Sequence changes in a minibinder against UPF0122 protein DEO95_12115

The target is the UPF0122 protein DEO95_12115 from Eubacteriales. Its site is a mostly helical surface where tyrosines and leucines lie beside a stretch rich in acidic residues.

Target sequence: MSKNFQVSELLDYYGALLTDKQRETVEFYYNDDLSLGEIAENTGISRQGVRDSIKRSEAVLFEAEEKLGLLQKSKELQERLDTIRKYIDVIDNLNIRRYRSNDINESIKIILAELEKLKEM

Starting minibinder, 88 residues: RRRRRRRRRRRRRFRRRLRRMEIREERRKAFQKLALRLAERQLDENKERRKRKVKDGGDGEGEEEAEEEIEEKDALLKKFIAAVRRNQ

Folding the sequences together gives this model.
Amino acid sequence: MSKNFQVSELLDYYGALLTDKQRETVEFYYNDDLSLGEIAENTGISRQGVRDSIKRSEAVLFEAEEKLGLLQKSKELQERLDTIRKYIDVIDNLNIRRYRSNDINESIKIILAELEKLKEM
Amino acid sequence: RRRRRRRRRRRRRFRRRLRRMEIREERRKAFQKLALRLAERQLDENKERRKRKVKDGGDGEGEEEAEEEIEEKDALLKKFIAAVRRNQ
Repeated sequence: MSKNFQVSELLDYYGALLTDKQRETVEFYYNDDLSLGEIAENTGISRQGVRDSIKRSEAVLFEAEEKLGLLQKSKELQERLDTIRKYIDVIDNLNIRRYRSNDINESIKIILAELEKLKEM
Repeated sequence: RRRRRRRRRRRRRFRRRLRRMEIREERRKAFQKLALRLAERQLDENKERRKRKVKDGGDGEGEEEAEEEIEEKDALLKKFIAAVRRNQ
């Protein structure tokens, strides 16, 4: 069974859809790099049971993203926020160099504060 | 001497694991807040779509397929929202 590097990210986003035991098993495998045998020892279930649990958990995680796309939407939103920040910085630098307007500076401060609130959300 | 090297290696592994846990927790917190908003927004948009369809007297076969997909997505969205709120 090969590891899918996307599972760790999906687990951070959709892990709430898994039971506590499913999440623990997948975290051991993908985030703590335990072997199936090591996980079996830690959890008290067979190696095949661990493998089956991971496969079911992966299916839940990939299906959630396929149907909901929340991870992709989150990435797109962050990209748009980064672009907005970039052009606000351009306007800020232009104002500092040329116009030196206090009104523009105050507006820029407000916009940057709102952007930081959106990014931390 | 060999025990010292094992202890240093254990401490490095522990620090890496702790840092990975911190990074994961930050991503999880940020995603949970954003995911709830996106999911609730999608539910609201789906409700508005249904209201427009009722007002316009929807007539298309393609609209019936889209409605079924929206209902399936709504169910999964509600399950996701409930699961996230339960863990908070």

All structures and changes in affinity here come from a computational model, and none is measured. At the start, binder helix 1 pairs R27 and R28 with target D12 and E27, and rests F31, L34 and L38 against target Y13, K73, S74 and L77. Binder helix 2 sets L76, L77 and F80 against target Y14, L17, K67, L68 and L70. Each design is made from and compared with the current lead, initially this sequence, and its changes are kept only if predicted affinity rises.

Design 1 changes L to P at position 34, E to T at 72 and A to I at 83, and predicted affinity is lower. Binder L34 had rested on target S74 and L77, and the new complex cannot be modelled reliably. Proline may disturb helix 1 here, though its effect is not isolated.

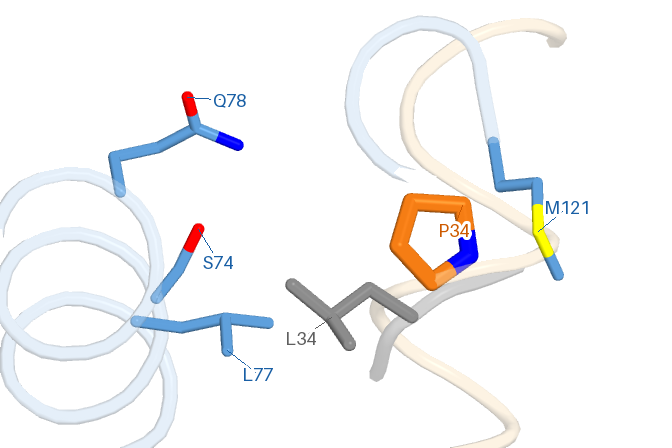
L to P at position 34 near target S74 and L77, with the old side chain gray, the new one orange and target residues blue. Only one of the repeated predictions is pictured each time, with dashes for its possible hydrogen bonds; only those that persist from model to model count as bonds in the text.

Design 2, A to I at position 30, leaves predicted affinity about the same. Both side chains only graze target M121 from helix 1, so the added bulk seems to find little to cover.

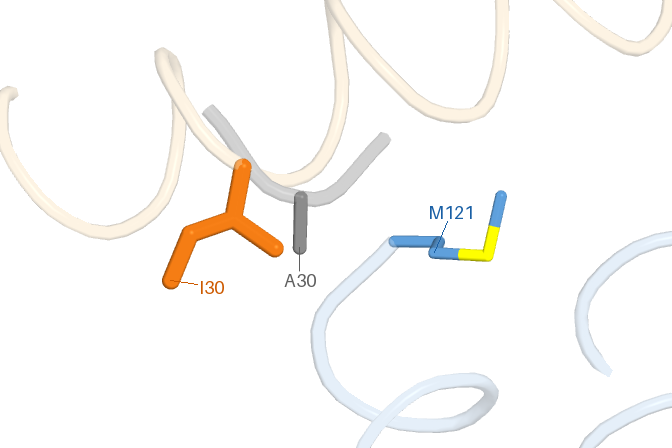
A to I at position 30, beside target M121.

Design 3 combines R to Q at position 20, A to Y at 30, V to F at 84 and N to I at 87. Predicted affinity falls. Binder Y30 reaches target Q78 and K119, and binder I87 meets target A16, but position 20 loses its hydrogen bond to the backbone of target N31. That loss may outweigh the gains, although no single change can be blamed.

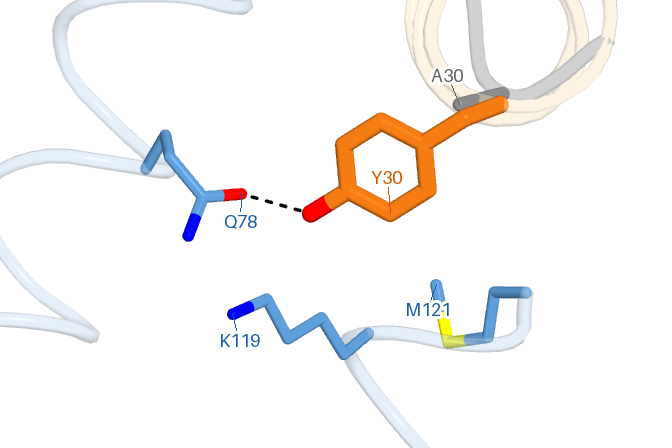
A to Y at position 30, with target Q78, K119 and M121.

With R to Y at position 27, L to M at 34 and F to A at 80, design 4 has much lower predicted affinity. No dependable binding geometry emerges. The changes remove both a salt bridge to target D12 and the ring that lay against target Y14, L17 and L70, and either loss could matter.

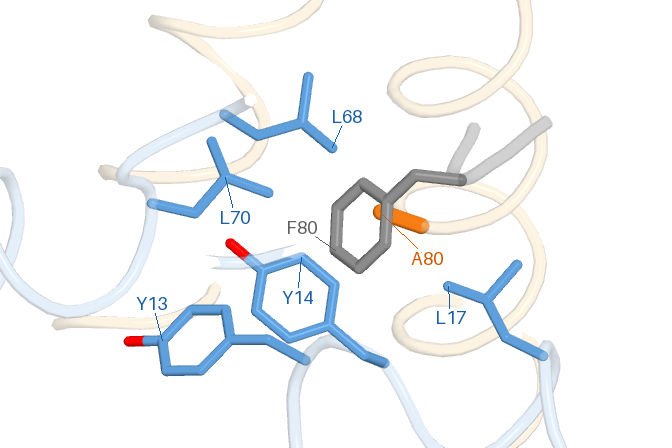
F to A at position 80, among target Y14, L17 and L70.

Design 5 changes R to K at position 28, F to E at 80 and V to L at 84, which lowers predicted affinity. The binder's placement is uncertain. Lysine keeps the charge that paired with target E27, so the likelier cost is a carboxylate facing the nonpolar patch that binder F80 covered.

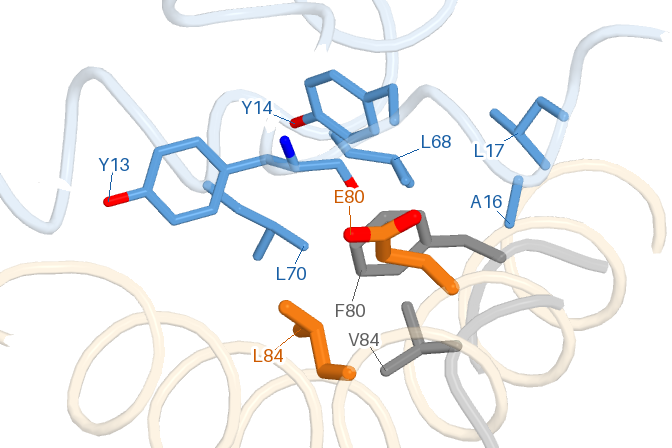
F to E at position 80 and V to L at 84, near target Y14, A16 and L17.

Design 6 carries R to F at position 24, R to K at 27, A to I at 30 and L to F at 77. Predicted affinity drops sharply. Binder R24, R27 and L77 had met target N31, D12 and L68, respectively. Without a reliable new structure, the cause stays unresolved.

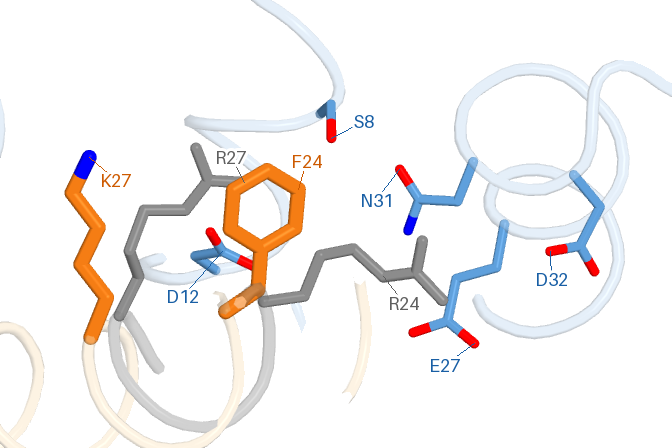
R to F at position 24 and R to K at 27, near target D12, E27 and N31.

In design 7, R to H at position 17 makes little difference to predicted affinity. Arginine only brushed target D32, whereas histidine hydrogen-bonds to it and lies against target F28. These added helix 1 contacts bring no evident benefit.

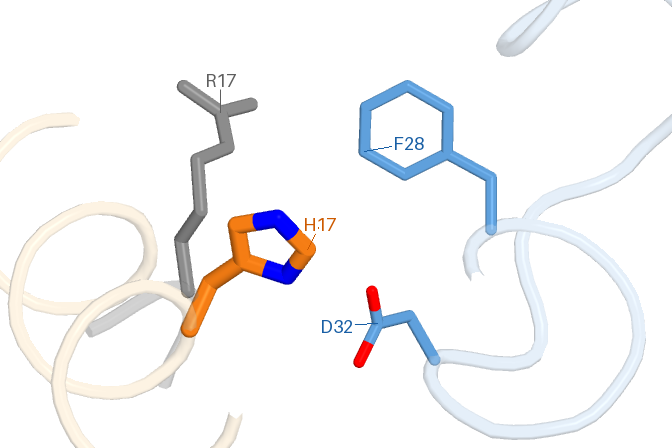
R to H at position 17, with the old binder overlaid on the new pose beside target F28 and D32.

Design 8 changes A to E at position 35, and predicted affinity declines. The alanine, on helix 1, lightly touched target L70, and the variant has no trustworthy fit. A larger, charged side chain probably suits this nonpolar spot poorly.

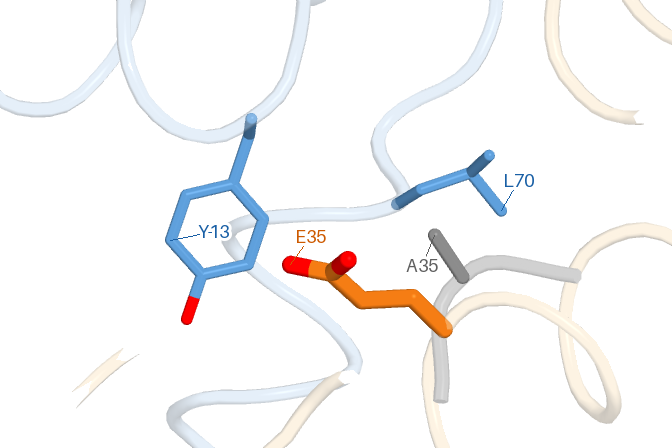
A to E at position 35, near target Y13 and L70.

Design 9 changes only F to R at position 80, giving much lower predicted affinity. The ring had rested among target Y14, L17 and L70, and the binder can no longer be placed with confidence. This patch likely offers nothing to offset the cost of burying a charge.

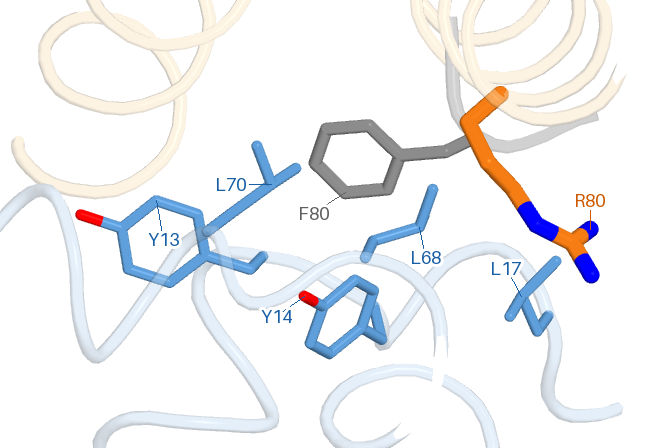
F to R at position 80, among target Y14, L17 and L70.

Design 10 introduces L to W at position 34, A to F at 39 and Q to Y at 42. Predicted affinity is far lower. The original residues met target L70, K73, S74 and L77, with binder Q42 supplying a hydrogen bond. Three large rings may crowd this face of helix 1, but there is no reliable structure to check.

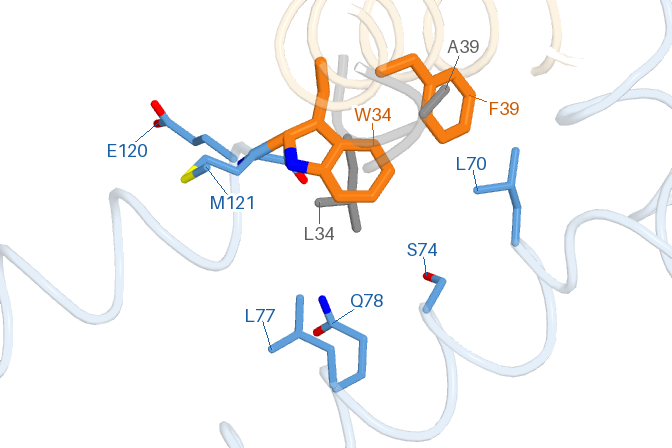
L to W at position 34 and A to F at 39, near target L70, S74 and L77.

Design 11, F to K at position 31, has higher predicted affinity and becomes the current lead. Phenylalanine lay against target Y13. Lysine keeps that contact and adds packing and a salt bridge with target D12. It appears to suit this boundary because its hydrocarbon stem can rest on the ring while its charged tip reaches the acid.

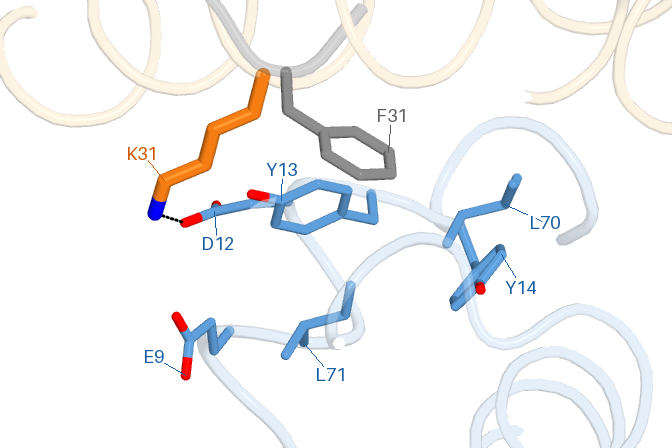
F to K at position 31, beside target D12 and Y13.

In design 12, R to L at position 17 leaves predicted affinity essentially level. Leucine keeps the contact with target D32 and adds target F28 and L34, while binder F14 and M21 also gain contacts. The broader packing does not explain the flat result.

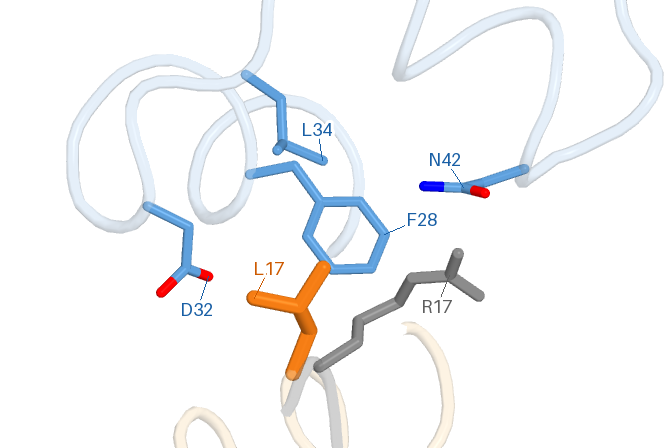
R to L at position 17, with the old binder overlaid on the new pose near target F28, D32 and L34.

Design 13 changes A to Y at position 35, K to W at 79, F to Y at 80 and N to Y at 87, and predicted affinity falls steeply. In the current lead, binder A35 and K79 sit against target Y13 and L17, which binder F80 also touches. The new arrangement is uncertain, but so much added bulk may overfill the patch.

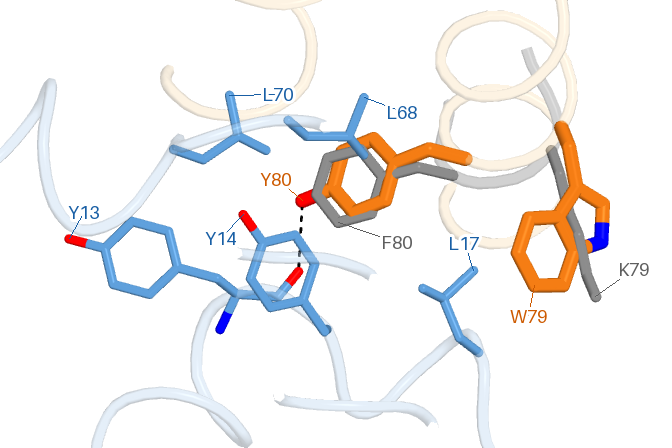
F to Y at position 80 and K to W at 79, near target Y13, Y14 and L17.

Design 14 combines L to A at position 38, K to E at 73, L to V at 76 and A to K at 83. Predicted affinity is much lower. The shortened side chain at 38 loses target K73 and S74, that at 76 loses target K67, and binder K83 only skims target A16 and L17. Binder L34 and R37 also lose their packing, suggesting that both helices loosen.

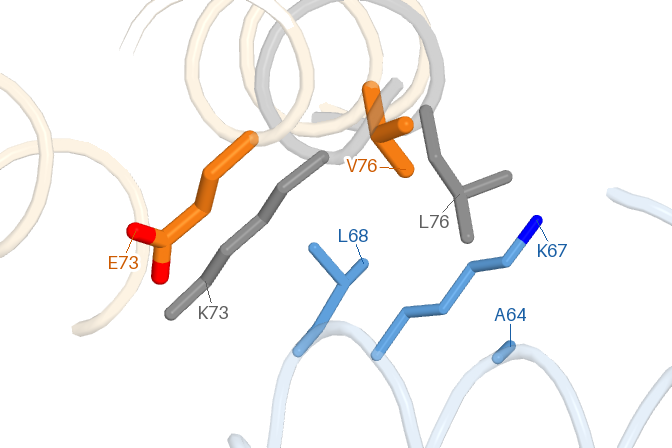
L to V at position 76 and K to E at 73, near target A64, K67 and L68.

Design 15 combines L to M at position 18, A to P at 30, L to F at 38 and K to Q at 73. Predicted affinity rises, and all four changes join K31 in the current lead. Binder F38 keeps target K73 and trades target S74 for the more hydrophobic L77, while binder P30 settles against target M121. Binder Q73 hydrogen-bonds to the backbone of target K67, replacing a positive charge near that lysine. Binder M18 makes no consistent contact, so the other three are likelier contributors, though none is isolated.

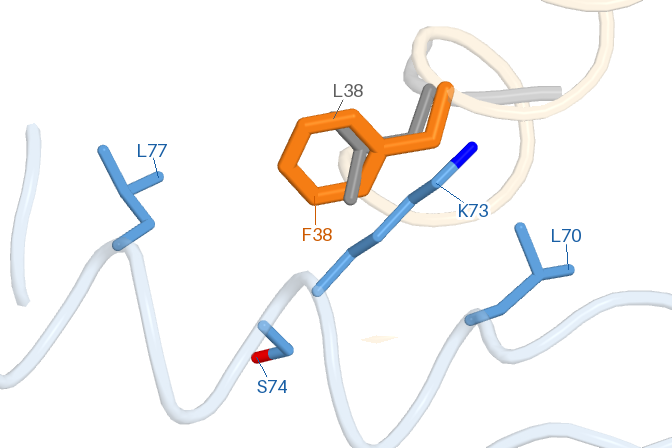
L to F at position 38, near target K73, S74 and L77.

Design 16, F to M at position 80, lowers predicted affinity. Methionine retains target Y14, L17 and L70 but loses target L68, and nearby contacts shift. A flexible chain probably covers this patch less fully than a flat ring.

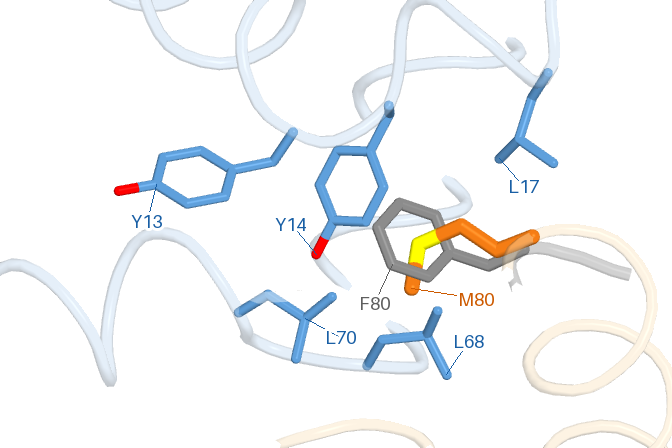
F to M at position 80, among target Y14, L17, L68 and L70.

With F to Y at position 80, design 17 shows about the same predicted affinity and is not kept. Tyrosine preserves the ring's contacts and adds packing on target Y13 and a hydrogen bond to its backbone. That bond may only repay the cost of taking the hydroxyl out of water.

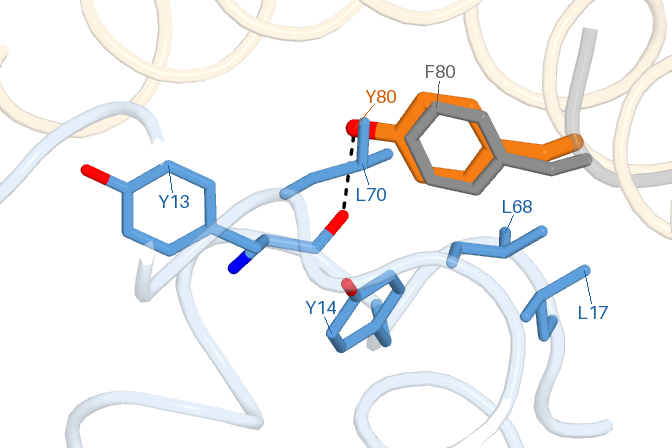
F to Y at position 80, among target Y13, Y14, L17 and L68.

Design 18 changes F to R at position 14, and predicted affinity is effectively unchanged. Neither side chain holds a lasting contact with the target from this part of helix 1, which plausibly explains the tolerance.

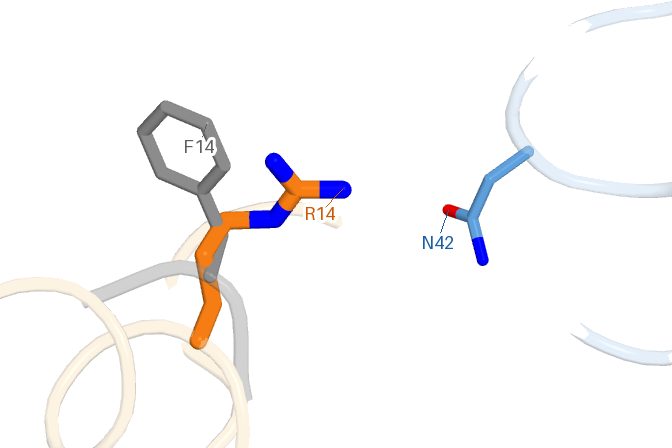
F to R at position 14, with target N42.

Design 19 changes R to L at position 17, M to L at 21 and F to Y at 80. Predicted affinity is higher, making this the current lead. Binder L21 lies against target E24 and E27, where methionine had no stable contact. Binder L17 keeps target F28 and D32, binder F14 and M18 join it on F28, and binder Y80 again hydrogen-bonds to the backbone of target Y13. The changes at 17 and 80 were each neutral alone in earlier leads, which suggests a role for L21 or for the combination.

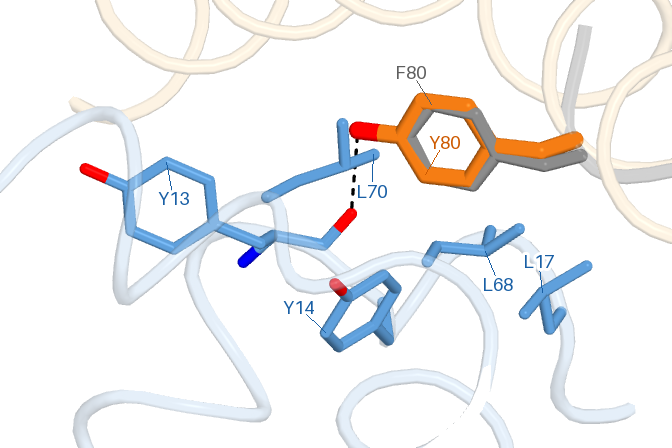
F to Y at position 80, with target Y13, Y14, L17, L68 and L70.

Design 19 is the best overall, with a confidently modelled interface and much higher predicted affinity than the start. It carries the changes from designs 11, 15 and 19.

Final sequence: RRRRRRRRRRRRRFRRLMRRLEIREERRKPKQKLALRFAERQLDENKERRKRKVKDGGDGEGEEEAEEEIEEQDALLKKYIAAVRRNQ

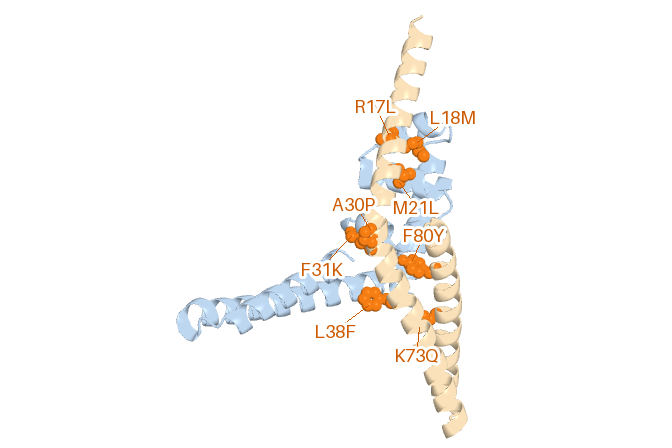
The final complex, with the target pale blue, the binder pale orange and side chains that differ from the start as orange spheres.

The predictions favor an aromatic ring, F or Y, at binder position 80 against target Y14, L17, L68 and L70, supported in the final model by binder L76, L77 and A83. On helix 1, they favor lysine at 31, spanning target D12 and Y13, and nonpolar side chains at 34 and 38 against target L77. In the best design, binder F14, L17, M18 and L21 cover the region around target E24 and F28, while binder R13, R20, R24 and R28 pair with acidic target residues, although their separate contributions are not established. The predictions argue against charge or loss of the ring at 80 and against glutamate in place of the small alanine at 35. On the weaker evidence of combined changes, they also discourage shortening the side chains at 38 and 76 or adding several large rings where the helices already meet the target.